# Designing a minibinder against an ArsR-family regulator

The surface covered by the binder has two parts: a helix with its trailing loop near the target's C-terminus, rich in leucine and bearing a tryptophan, and a more polar patch of strands and loops. The target is an ArsR-family helix-turn-helix transcriptional regulator from Methanohalarchaeum thermophilum, possibly just one domain of it.

Target sequence: MDSSDDIGLVRKIGNKYNIEILSEIQDRKTVGKVTESLDIPIATCYRRFDELKEIGLVEEVGRTLSEKGGDVKLYRSKVSQIKINLNNDDIEIELEENKKEEKDHLAELWDDLK

Starting binder, 78 residues: SPMNIARFYYNKVVAMAEDPNVDFEDLLATLIKFLEAIDNALSKVKEPEDRKWLLEIKEQVKKGMEKAKEKIEEERNQ

Structure prediction before any mutation:
């Protein structure tokens, strides 16, 4: 595994908003919802989603109905953790799969209601 | 489609529950609509994986409705 390829991946993940987007879509969401939640320009958000899909960190996982009645895509982060190992001139990135289930997310939300 | 409608309400309920300023009356009303959308989808959808999701989510929606009712009652008693 070439450490220069891992550095390239780290730089892409580090582009503005990419980490925030991955964190926001641990549960599936639309691009529109992410733009509202993160207060980022819609065109920028679509560009970041395209980049994250290209590098394999985001996937389309279904569709939902928008508030305007049209079908819109749902996206989810494929990863729950990104680890960067710094070992003597060697850089290694490790990605952990996102295994979160929607029923368990709801259960957590009910427990957190105050 | 009925599944798309159910998934819409899932996302709406999640966003409302994550809001620290959520109105519990509004959350309960939304959960009731979500339950109706789930039951409508269950009457029409045959795919086993979709049905499994609907049944699992239905149980959580019922628990959320109970929790919202408790919060509403607490507010009325204060």

Every structure and effect here is computed, not measured, and each outcome comes from scoring a predicted interface.

Initially, the binder's first helix reaches both parts, while its second and third meet the target between Glu102 and Lys114. Each design is compared with the template, the best design so far, and its edits carry forward only if it becomes the new template.

## 1. Q60H and K71Y

Q60H and K71Y, within the binding region, are predicted to strongly disfavor binding. In the template's third helix, Gln60 lies against target Lys103, Leu106 and Ala107 and hydrogen-bonds to Trp110, while Lys71 bonds to the backbone of target Lys114. The edited binder cannot be placed reliably. Rigid rings may be poor substitutes for these flexible polar side chains, though either edit could be responsible.

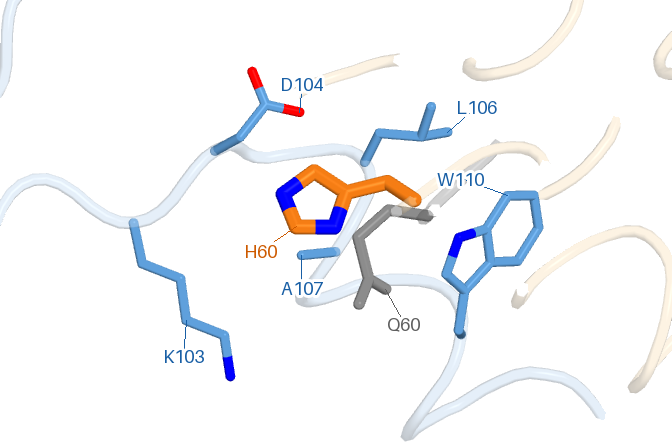
Q60H beside target Lys103, Leu106, Ala107 and Trp110, with the old side chain gray, the new one orange and target residues blue. Dashes in these pictures mark polar contacts in a single prediction; the discussion ignores those that don't recur across predictions.

## 2. F8W, Y10S and K46E

For F8W, Y10S and K46E, the predicted outcome is a gain of affinity. In the first helix, Tyr10 rests against target Glu102 and Leu106, whereas Ser10 hydrogen-bonds to target Arg28. Binder Asn11 gains a bond to the backbone of target Arg63 and contact with Leu74. Trp8 loses the hold Phe8 had on target Thr64 and Leu65, and loop position 46 stays off the interface.

The small serine may let the helix settle differently, although the edits share the credit. This design becomes the template.

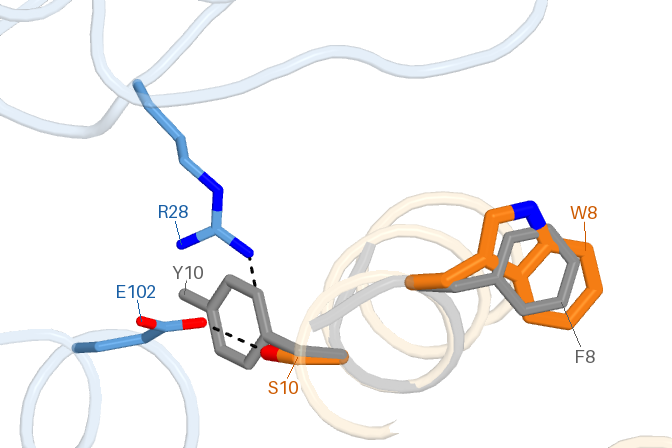
Y10S and F8W with target Arg28 and Glu102, the old binder overlaid on the new pose.

## 3. S10Y, E46K and K63I

S10Y, E46K and K63I together impair predicted binding. Tyr10 returns to target Glu102 and Leu106, and both it and binder Asn11 lack the template's bonds to target Arg28. Asn11 also leaves target Arg63 and Leu74. Position 46 remains uninvolved, and third-helix Ile63 leans on target Trp110. The polar network around Ser10 and Asn11 seems worth more than the tyrosine's packing.

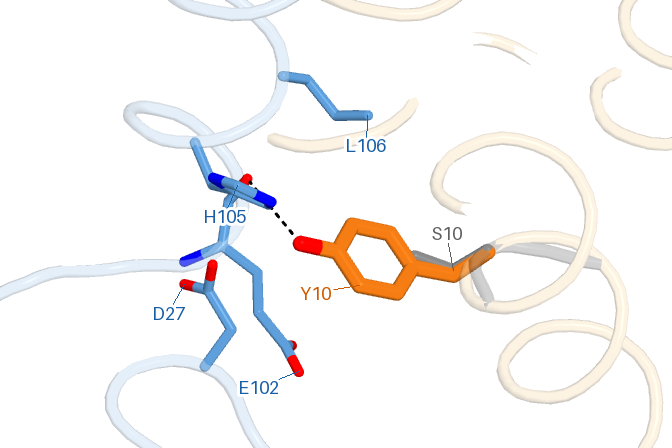
S10Y with target Asp27, Glu102, His105 and Leu106, the old binder overlaid on the new pose.

## 4. V13A

V13A, within the binding region, has a neutral influence on predicted binding. Val13 of the first helix touches target Trp110, which the shorter alanine no longer reaches. That contact appears dispensable, perhaps because other binder residues also surround the ring.

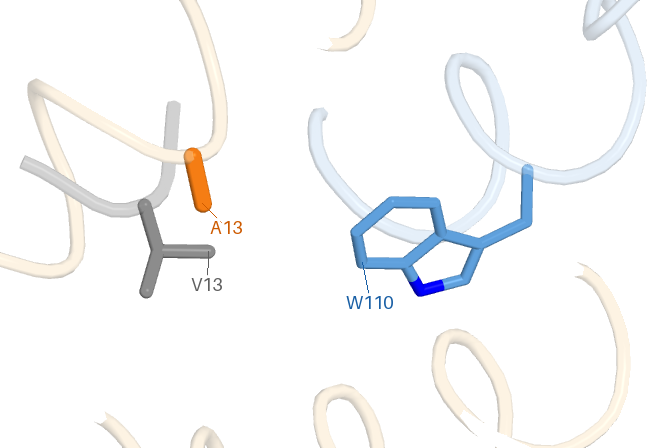
V13A beside target Trp110.

## 5. N21G

For N21G, the prediction is essentially no change in affinity. Asn21, in a binder loop, only grazes target Lys114, so glycine gives up little.

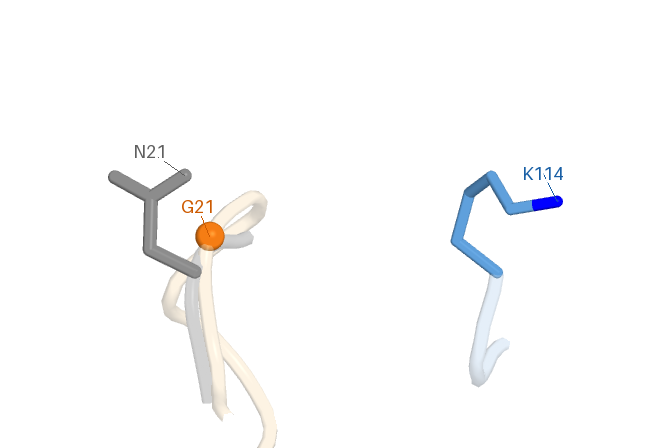
N21G beside target Lys114.

## 6. L27M

L27M is expected to make little difference to binding. Leucine and methionine at this second-helix position both meet target Leu113, so one hydrophobic side chain seems to stand in for the other.

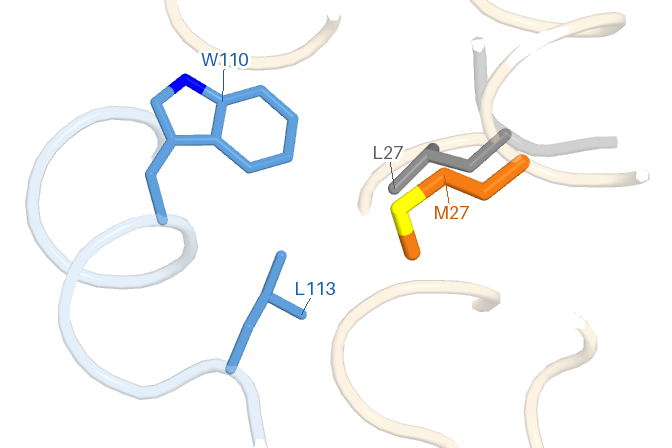
L27M with target Trp110 and Leu113.

## 7. E18W and Q60Y

E18W and Q60Y, within the binding region, are predicted to strongly disfavor binding. Glu18 of the first helix only brushes target His105 and Leu109, whereas Gln60 bonds to target Trp110 and the backbone of Ala107. No dependable complex emerges after the edits. As in design 1, a ring at position 60 may fit badly, but neither design tests this alone.

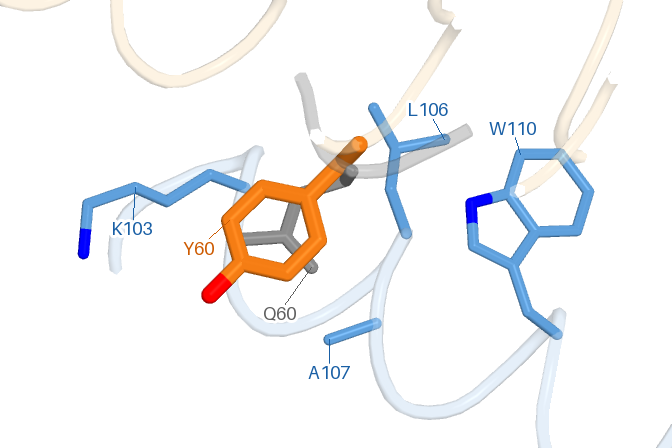
Q60Y among target Lys103, Leu106, Ala107 and Trp110.

## 8. N11Y and L31Y

For N11Y and L31Y, the predicted outcome is a large loss of affinity. The template's Asn11 bonds to target Arg28 and the Arg63 backbone, and its second-helix Leu31 sits against target Trp110. The variant's position on the target is uncertain. Tyrosine could crowd either site, and it lacks asparagine's compact amide, which both donates and accepts hydrogen bonds.

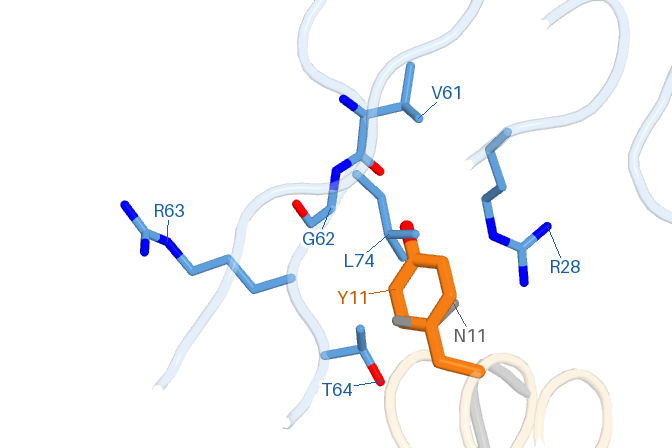
N11Y with target Arg28, Arg63, Thr64 and Leu74, the variant overlaid on the earlier pose.

## 9. L27F

L27F leaves predicted binding about the same. Phe27 keeps the leucine's contact with target Leu113 and also reaches Trp110. The site evidently has room for a ring, but an added contact need not bring a benefit.

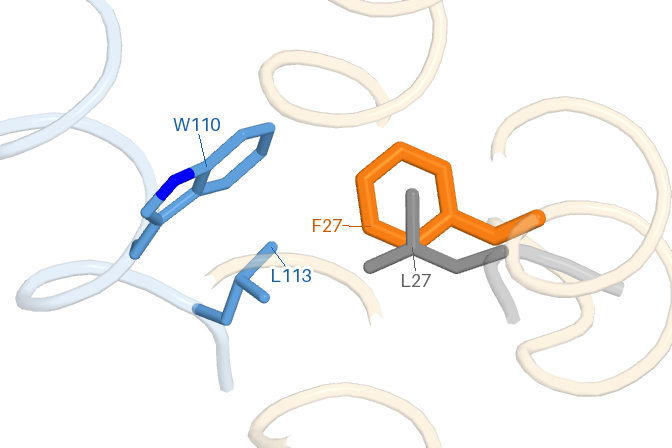
L27F with target Trp110 and Leu113.

## 10. S10A, E18A and E56A

S10A, E18A and E56A, within the binding region, disfavor binding in the model. Ala10 has no hydroxyl to bond with target Arg28, and Ala18 drops a faint contact with target His105 and Leu109. In the third helix, Ala56 removes a like charge near target Glu101 but loses most of the packing against Lys103. The missing serine bond would fit designs 2 and 3, though the other edits may contribute.

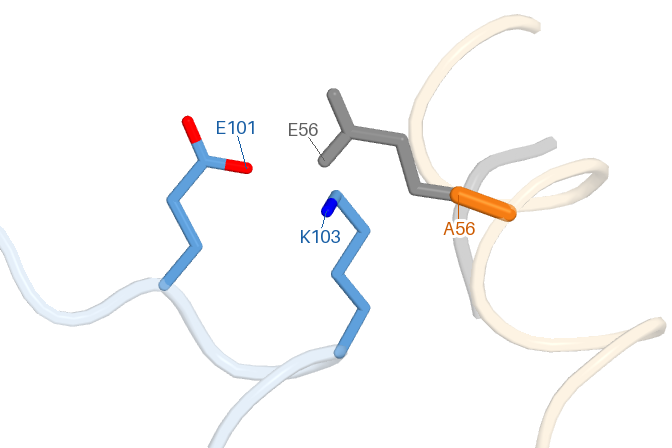
E56A with target Glu101 and Lys103.

## 11. L27I and K67P

For L27I and K67P, the prediction is a loss of affinity. Ile27 no longer meets target Leu113, and Pro67 only skims Trp110 and Leu113, where the lysine lay closely. Binder Gln60 loses a bond to target Trp110, and binder Lys71 shifts its backbone bond from target Lys114 to Leu113. Proline lacks a backbone NH and may distort the third helix, while isoleucine's branched shape may also fit poorly.

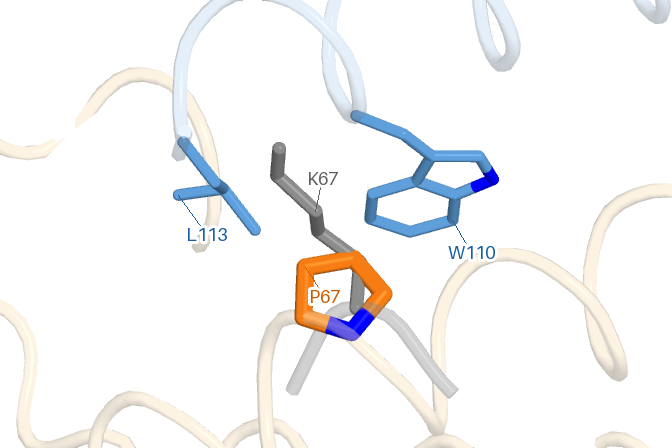
K67P with target Trp110 and Leu113.

## 12. A17S

A17S is expected to make no real difference to binding. Both residues at this first-helix position touch target Leu109, suggesting that a small side chain suffices even with a hydroxyl.

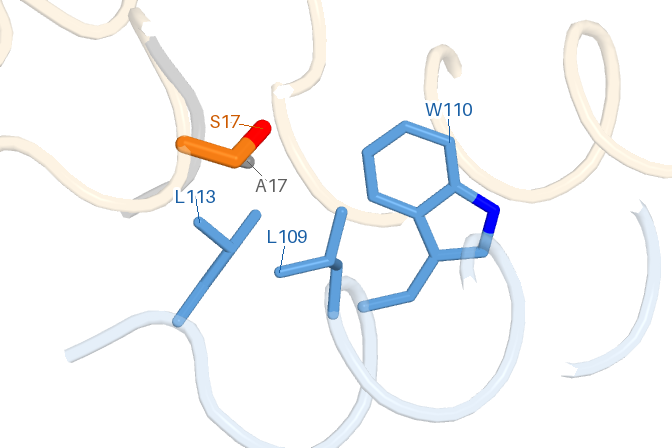
A17S with target Leu109, Trp110 and Leu113.

## 13. K63I

K63I, within the binding region, has a neutral influence on predicted binding. Isoleucine turns the lysine's glancing contact with target Trp110 into closer packing, without evident reward. This suggests that the loss in design 3 comes from its other edits.

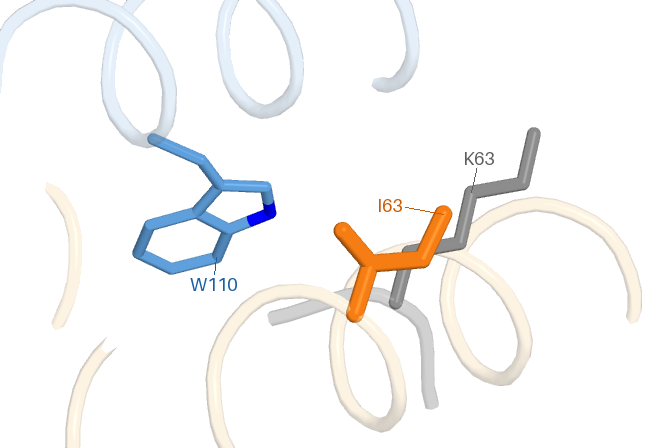
K63I beside target Trp110.

## 14. A15L and K33A

For A15L and K33A, the predicted outcome is a large gain of affinity. Ala15 of the first helix makes no lasting contact, but Leu15 reaches target Thr30, Thr64 and Leu74. Binder Trp8 now rests against target Thr64 and Leu65, and binder Asn11 against Thr64. The binder's position 33, in the second helix, stays off the interface.

Threonine methyl groups and a leucine offer a nonpolar seat, so Leu15 is the likelier cause, though it is not tested alone. This design becomes the template.

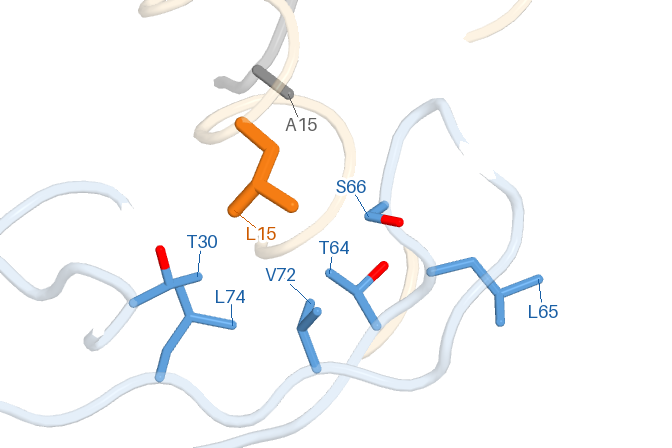
A15L among target Thr30, Thr64, Leu65, Val72 and Leu74.

## 15. R7K

R7K improves predicted binding. Neither the template's arginine nor the lysine at this first-helix position keeps a contact with the target, so the contacts do not explain the gain. This design becomes the template.

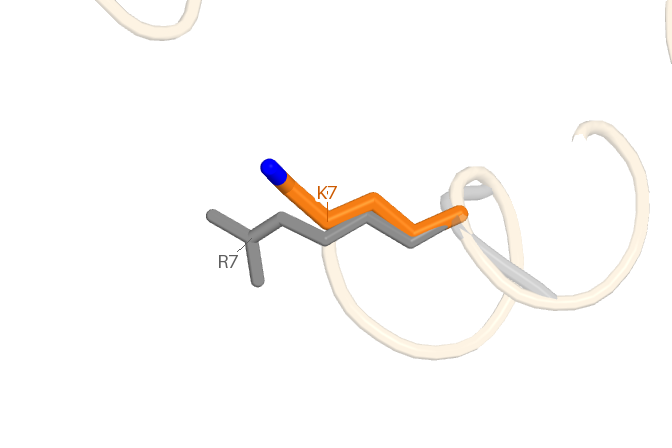
R7K, with no target residue close enough to draw.

## 16. S43A, E47D and K63F

S43A, E47D and K63F have a neutral influence on predicted binding. Binder positions 43, in the second helix, and 47, in a loop, stay clear of the target. Phe63, like the lysine, only grazes target Trp110.

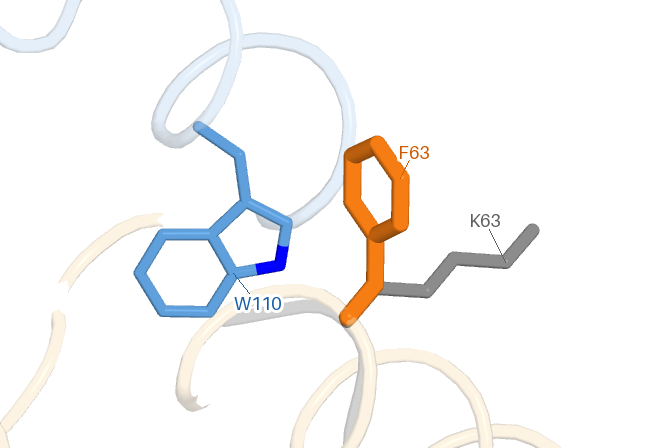
K63F beside target Trp110.

## 17. D50A and K63F

For D50A and K63F, the prediction is essentially no change in affinity. Third-helix position 50 remains off the interface, and Phe63 again just brushes target Trp110. Binder Glu18 gains contact with target Lys33, while binder Lys67 loses contact with Trp110, without a clear net effect.

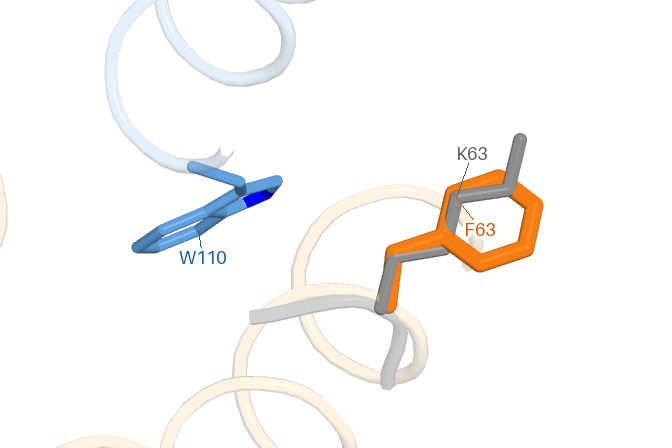
K63F with target Trp110.

## What this target wants from a binder

The best design overall is design 15, carrying R7K, F8W, Y10S, A15L, K33A and K46E. Its modelled interface is confident, and its predicted binding is far better than the starting binder's.

Final binder: SPMNIAKWYSNKVVLMAEDPNVDFEDLLATLIAFLEAIDNALSKVEEPEDRKWLLEIKEQVKKGMEKAKEKIEEERNQ

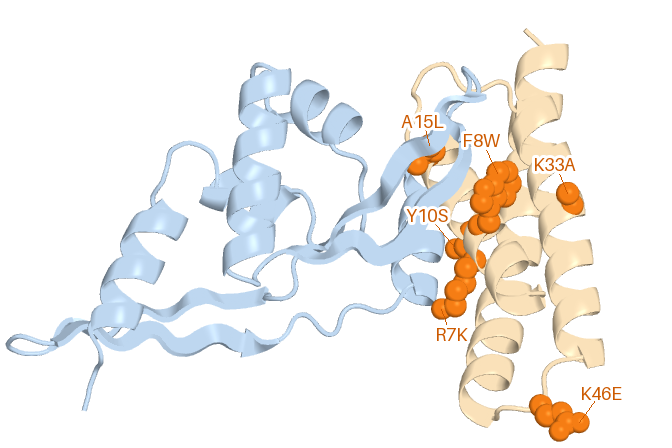
The final complex, with the target pale blue, the binder pale orange and side chains that differ from the start as orange spheres.

At the strands and loops, the predictions favor a small hydroxyl at binder position 10 for target Arg28, a compact amide at 11 for Arg28 and the Arg63 backbone, and a hydrophobic leucine at 15 for Thr30, Thr64 and Leu74. Binder Trp8 and Lys12 add contacts along target Thr64 to Ser66. Lysine is preferred to arginine at 7, for unclear reasons.

Along the target's helix and trailing loop, the predictions favor keeping binder Gln60 for hydrogen bonding, Leu31 against Trp110, and the long side chains of Lys67 and Lys71 against Leu113. Binder Val14, Phe24, Trp53 and Ile57 also pack along this stretch but are untested. Position 27 accepts leucine, methionine or phenylalanine, while 13, 17, 21 and 63 tolerate the substitutions tried.

The predictions argue against rings at binder positions 11, 18, 31, 60 and 71, tyrosine or alanine at 10, alanine at 18 and 56, isoleucine at 27 and proline at 67. Each appears only alongside other edits, so these warnings apply most firmly to the combinations tried.